User: The target is RacP, a protein from Streptomyces, possibly just one domain of it.

Target sequence: MPGRRRGGQAQPLSEHYGDLVRVALMEARPAGLQTKQLVAATRLTPSQVARGVRHLRDVGAAEHLTPIIWRRKDGYLFSDEPADWIEYEKKQFRLVLGRLTRLITGTLDPHLARHPDDEWAQLASAQLTGVRATLAQLTK

Starting minibinder, 82 residues: MKEVILEEDDYTAVIKVKRYEEEGIEYYDFYVTLYLSDGRKAKMLAVVKIENGEAVFDAEGEPDYDGVDVDIDAQEVVKRVN

Modelled complex:
Amino acid sequence: MPGRRRGGQAQPLSEHYGDLVRVALMEARPAGLQTKQLVAATRLTPSQVARGVRHLRDVGAAEHLTPIIWRRKDGYLFSDEPADWIEYEKKQFRLVLGRLTRLITGTLDPHLARHPDDEWAQLASAQLTGVRATLAQLTK
Amino acid sequence: MKEVILEEDDYTAVIKVKRYEEEGIEYYDFYVTLYLSDGRKAKMLAVVKIENGEAVFDAEGEPDYDGVDVDIDAQEVVKRVN
């Protein structure tokens, strides 16, 4: 198993939880697994499952080229369909766009209007306005 | 399991908290029920750890409703259960 040393040396528990979740999701394909089903399949607690999923999102999915997604009806799954990945990515990017937009319009813009020579605010506005525009284009 | 209620402008959160330690790290599992201002009710699990004396989110399960986006003050919850 990638990320695991043979010979029984310790791996971080988050990596171990991630490996167990990954194997369960691979075996369930094309179906997904809800958290309760992952608990049953891995014998982990719900919190350990959540930490395993976090590890997959941080490291394991990229390492194994298995994009992890979630949807309410299916739970967590490894889809082979790029359209499923794009749908999940767009949903997540819409949440980010909303939070970023509110920070820009609610705080950064009035901050810069009151202090137009604030170098930090100038930089943040220039860069984050571009990020907002990109997210808006990608989530169409 | 102790219970914390956070009342915010856009939601009320009822949080049941389980404290434990693993690998020398102090963890808190938040079992969260959210009552949103639009009438929706959502549940999620969040895992919080203590890192350098601060409560930080280590992992978050998916809410059982799509598009739920709330900011839970983990430091306040940890404070109230201790």

What site does the binder sit on?

Reply: A mostly helical surface rich in arginine. The binder's strands lie across target S47, A50, R51 and R54, while an acidic binder loop reaches toward target W70, R72, K91, R99 and R102. All structures and binding outcomes here are computational estimates, and none has been measured.

User: Is this binder improved by V47T as a first step?

Reply: It appears not; predicted binding worsens sharply. Binder V47, on strand 4, rests against target S47 and R51. Threonine is similar in size but replaces a methyl with a hydroxyl, and no reliable pose emerges. The spot probably suits a nonpolar group.

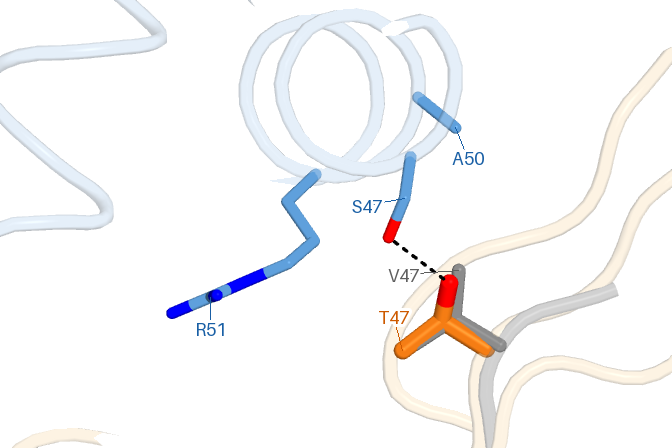
V47T beside target S47, A50 and R51, with the old side chain gray, the new one orange and target residues blue. Each close-up shows one of several predicted models, with close polar atoms joined by dashes; the text goes by what most predictions agree on, which may be fewer bonds.

User: In which direction does A59G push binding?

Reply: Upward, in the prediction. The alanine on strand 5 presses against target A50, R51 and R54, whereas glycine only grazes them. A backbone hydrogen bond to target R54 shifts from binder D58 to F57, so losing the methyl may let the strand settle more comfortably. This becomes the running best.

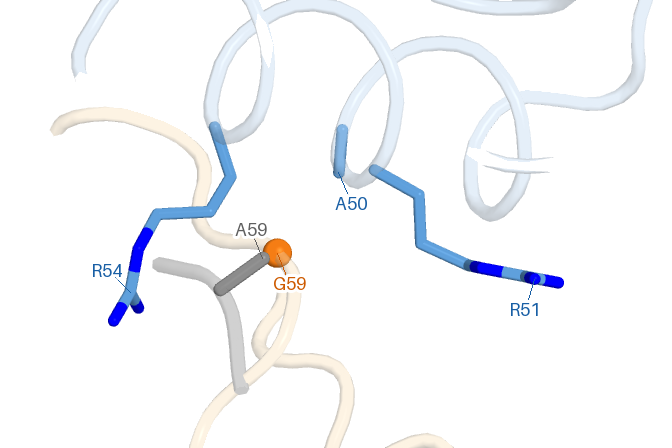
A59G with target A50, R51 and R54.

User: Does G59Q leave binding intact?

Reply: No, it severely impairs predicted binding. Glycine sits just off target A50, R51 and R54, and with glutamine the binder cannot be placed with confidence. Since glycine also beats alanine, there seems to be little room for a side chain. G59 stays.

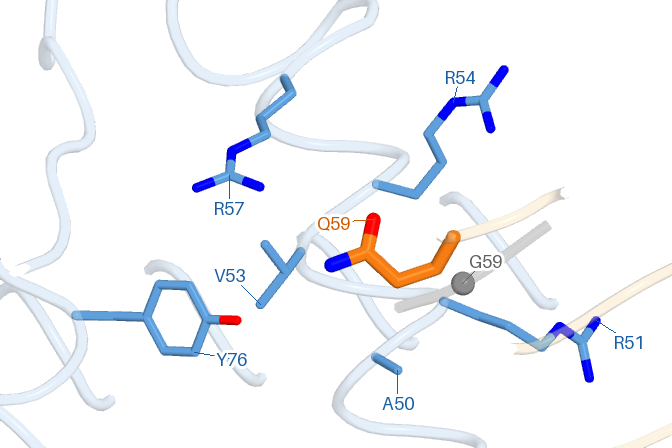
G59Q among target A50, R51, V53 and R54.

User: Does V47I improve the running best?

Reply: It appears not; modelled binding weakens. Isoleucine keeps valine's contacts with target S47 and R51 and adds A50, while binder E60 meets target R57. However, binder D58 loses its salt bridge to target R51. The extra bulk may displace the neighbouring strand, and valine is retained.

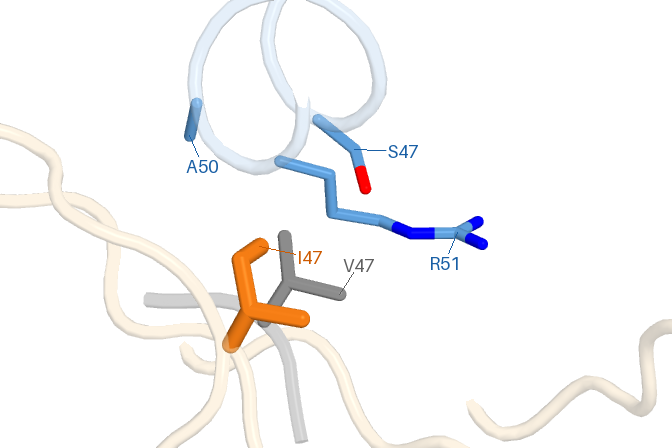
V47I against target S47, A50 and R51.

User: Which way does D58N/D69K/D71K move binding?

Reply: Steeply downward, as computed. Binder D58 forms a salt bridge with target R51, D69 with target R99 and R102, and D71 with target R99. The variant has no trustworthy pose and is dropped. Removing three acids and setting two lysines near arginines plausibly spoils the charge match, though no single mutation can be blamed.

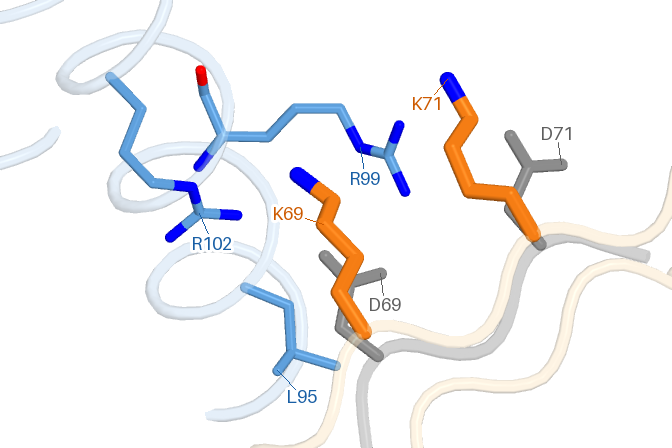
D69K/D71K laid onto the earlier design's pose, near target L95, R99 and R102.

User: Does binding hold up with E62W?

Reply: No, it is predicted to fall. In the running best, this loop glutamate lies against target W70 and Y76, with a backbone hydrogen bond to Y76. Tryptophan merely brushes Y76. Aromatic neighbours do not guarantee stacking, and the bulky ring may simply not fit. E62 stays.

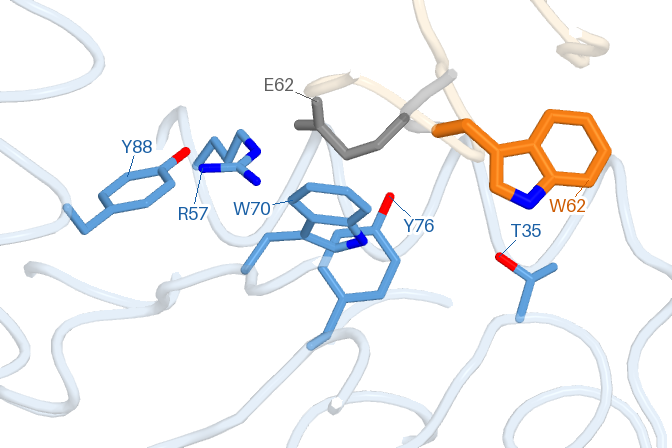
E62W with target R57, W70, Y76 and Y88.

User: Is the binder improved by E60M?

Reply: It appears not; predicted binding is about the same. On strand 5, glutamate and methionine both hardly reach target A50 and Y76, so neither side chain seems to contribute much. The running best still carries only A59G.

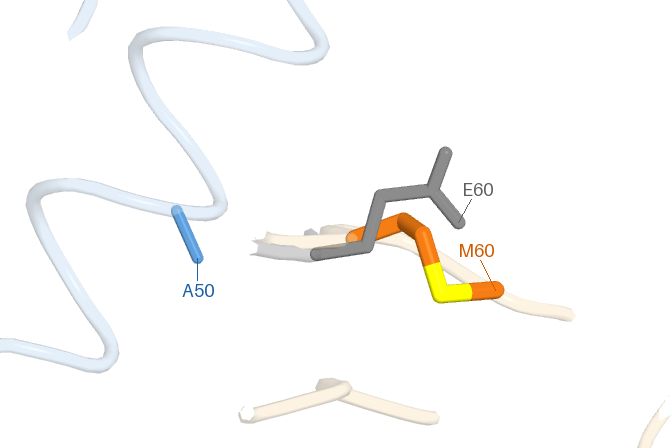
E60M next to target A50.

User: In which direction does G61I push binding?

Reply: Upward, by the prediction. This strand 5 glycine only skims target A50 and Y76. Isoleucine nestles against target T35, V49 and A50, and binder E62 gains a hydrogen bond to target Y88. The branched hydrocarbon likely fills vacant space over a largely nonpolar patch. The running best is now A59G/G61I.

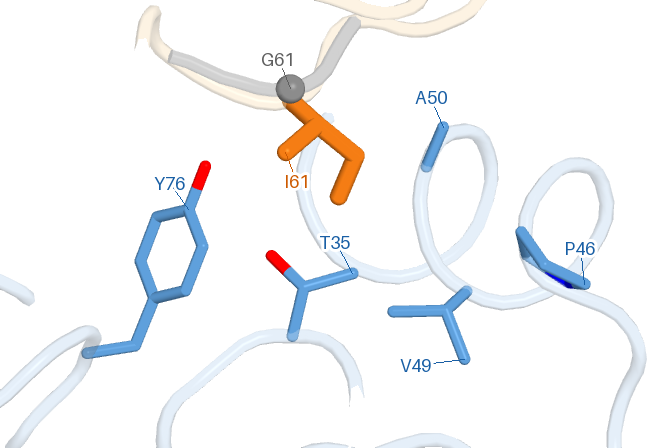
G61I with target T35, V49, A50 and Y76.

User: Does D66H leave binding intact?

Reply: No, expected binding drops a long way. The loop aspartate touches target W70 and forms a salt bridge with target K91. Histidine touches both without the charge pairing, and the backbone hydrogen bond between binder E60 and target A50 disappears. A small acid may suit this loop better, and D66 is kept.

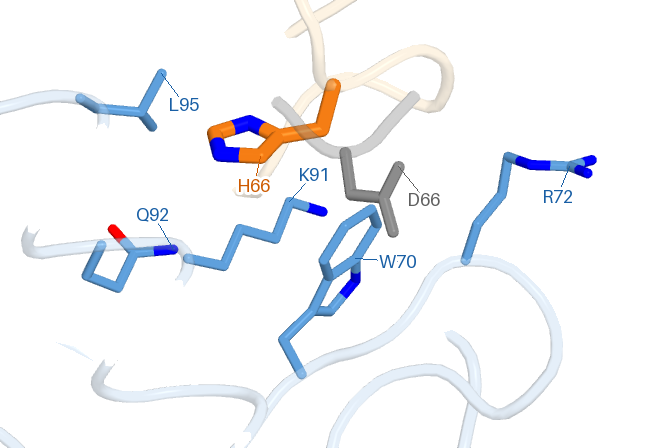
D66H near target W70, R72 and K91.

User: Is Y20Q/D29N/I61R an improvement?

Reply: It appears not; predicted binding is far worse. Binder Y20 loses its hydrogen bond to target S47, position 29 keeps its own, and arginine abandons isoleucine's patch at target T35, V49 and A50 without finding a steady partner. Binder E22 and E60 gain contacts while E62 and D64 lose some. This step cannot separate the three mutations, and none is kept.

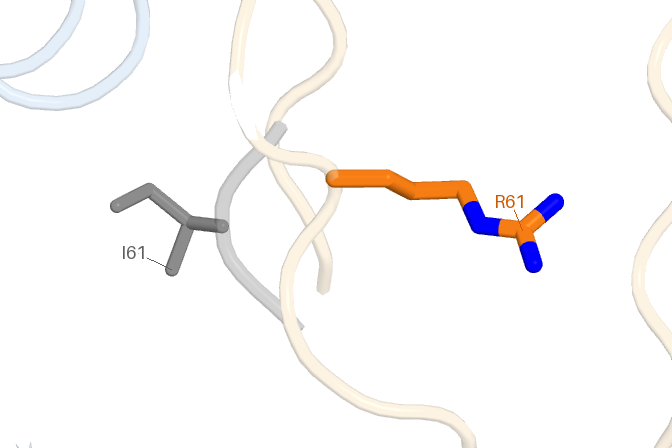
I61R with the old binder laid onto the new pose and no target residue close enough to draw.

User: Where does D58E send binding?

Reply: Far downward, in the prediction. Glutamate still lies against target R51 but lacks aspartate's salt bridge. Binder D64 also loses its backbone hydrogen bond to target R72, and binder D66 leaves target W70. With the charge unchanged, the extra length seems awkward in this particular sequence. The running best stands.

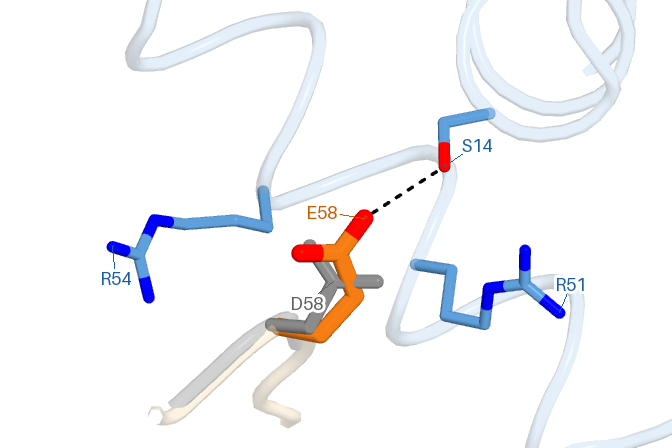
D58E with target S14, R51 and R54.

User: Does Y65E leave binding intact?

Reply: Yes, predicted binding is essentially untouched. The loop tyrosine leans on target R72, and glutamate forms a salt bridge with it instead. Meanwhile binder D66 loses its contact with target W70 and its bridge to target K91, so gain and loss may cancel. The mutation is not adopted at this step.

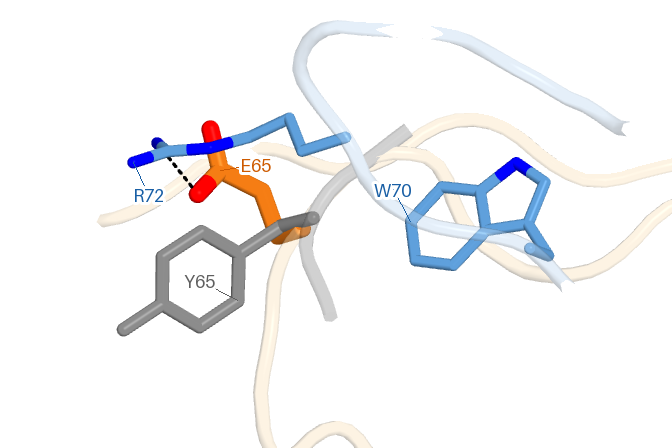
Y65E beside target W70 and R72.

User: Is the binder improved by Y20I?

Reply: It appears not; computed binding worsens greatly. The strand 2 tyrosine hydrogen-bonds to target S47, which the shorter, nonpolar isoleucine scarcely reaches. Binder E22 and D66 pick up contacts, but binder E60 loses its backbone bond to target A50. Glutamine also misses S47, suggesting that tyrosine's reach matters along with its hydroxyl. Y20 stays.

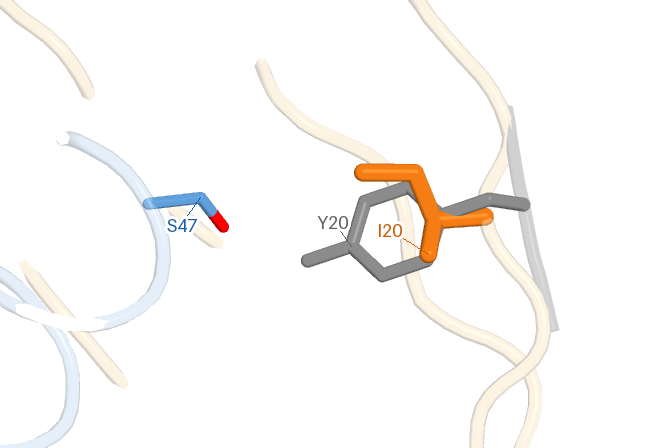
Y20I next to target S47.

User: In which direction does E22Y push binding?

Reply: Strongly downward, as modelled. This strand 2 glutamate touches target L13, hydrogen-bonds to target Y17 and forms a salt bridge with target R51. With tyrosine, no dependable pose is found. A bulky neutral ring probably cannot serve all three partners, and E22 remains.

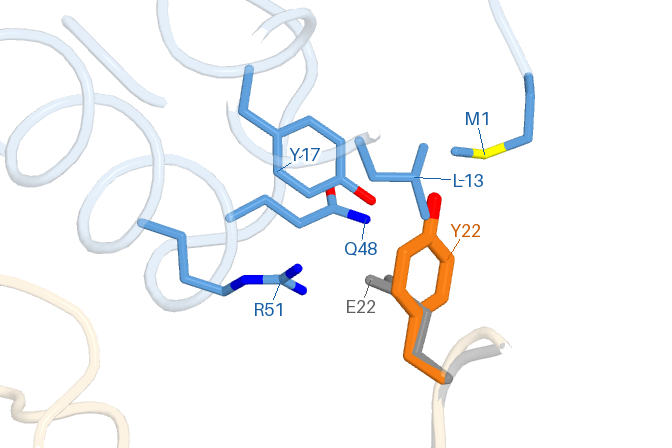
E22Y laid onto the earlier design's pose, with target L13, Y17, Q48 and R51.

User: Is binding preserved with V47I/E60Y/Y65E?

Reply: No, predicted binding suffers badly. Binder I47 adds contact with target A50, and binder E65 pairs with target R72. But position 60 loses its backbone bond to A50, its tyrosine only grazing the target, and binder D66 leaves target W70. V47I is unfavorable alone and may contribute, while E60Y's share is unknown. The set is discarded.

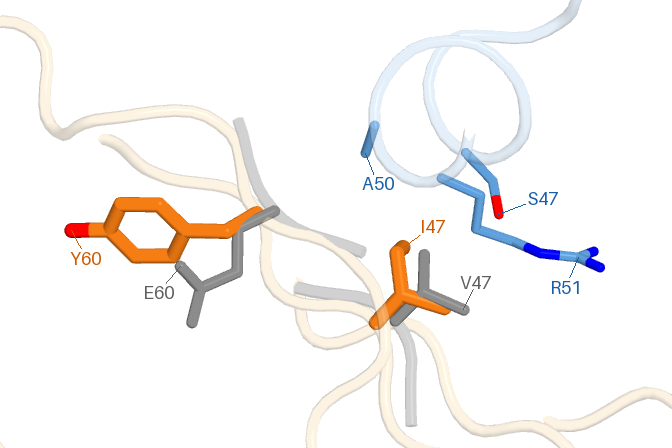
V47I/E60Y with target S47, A50 and R51.

User: Is the binder improved by D58E/E60I/Y65E?

Reply: It appears so, with a large predicted gain. Binder I60 keeps the backbone bond to target A50 and adds packing against target R54. Binder E65 keeps contact with target R72 and adds a salt bridge, while binder E58 rests on target R51 without aspartate's bridge. Binder L45 gains target A50, binder E62 trades target W70 and Y88 for R57, and binder D64 loses its bond to target R72.

Alone, D58E is strongly unfavorable and Y65E neutral. E60I is never tested alone, so the credit belongs to the combination, which joins the running best.

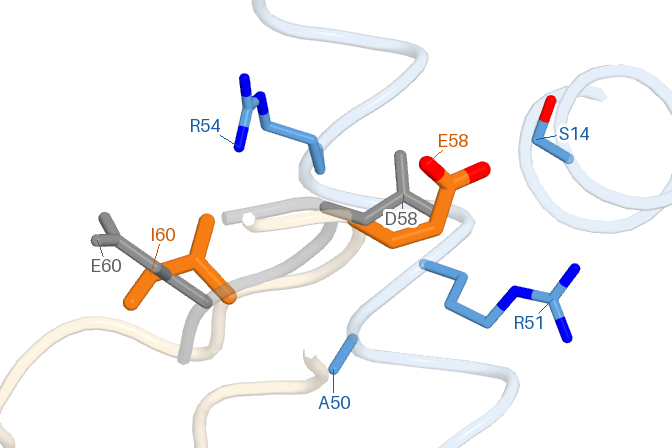
E60I/D58E with target S14, A50, R51 and R54.

User: Which way does D66M push binding?

Reply: Sharply downward, in the prediction. Aspartate now only skirts target W70, R72 and K91, and methionine likewise skirts the latter two, so local contacts do not explain the drop. Binder I60 loses its packing with target R54, as does binder E62 with target R57, which may reflect a change in loop shape. D66 stays.

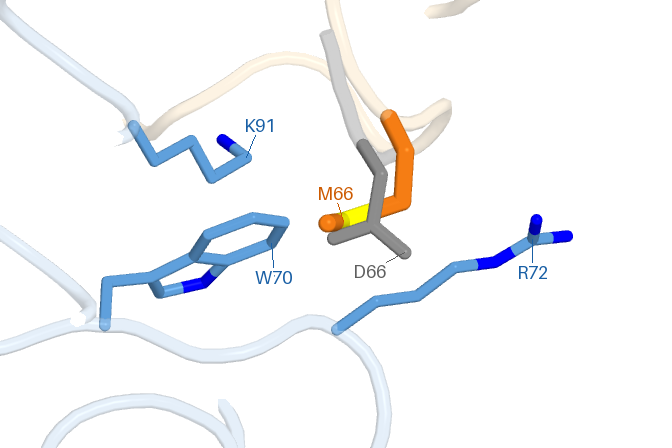
D66M near target W70, R72 and K91.

User: Which design is best overall?

Reply: D58E/A59G/E60I/G61I/Y65E, which has a confidently modelled interface and is predicted to bind far better than the start.

Final sequence: MKEVILEEDDYTAVIKVKRYEEEGIEYYDFYVTLYLSDGRKAKMLAVVKIENGEAVFEGIIEPDEDGVDVDIDAQEVVKRVN

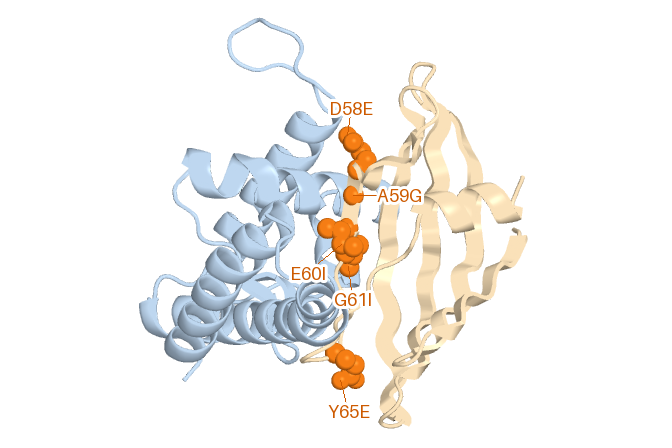
The whole final complex, with the target pale blue, the binder pale orange and side chains that differ from the start as orange spheres.

User: What does this target want from a binder?

Reply: The predictions favor a strand fitted closely to the target helix around A50. On the binder, that means glycine at 59, isoleucine at 61 and valine at 47 on the neighbouring strand. Isoleucine at 60 and glutamates at 58 and 65 are favored as a set.

Around that core, they favor binder Y20 and D29 hydrogen-bonding to target S47, and binder E22 and Y27 holding target R51, though D29 and Y27 are not tested individually. They also favor an acidic loop, with binder E62 facing target R57, E65 facing target R72, and D69 and D71 facing target R99. Binder D66 is worth keeping despite its sparse contacts.

They disfavor a long side chain at binder position 59, added polarity or bulk at 47, aromatic rings at 22 or 62, losing the tyrosine at 20, and probably positive charges facing the target's arginines.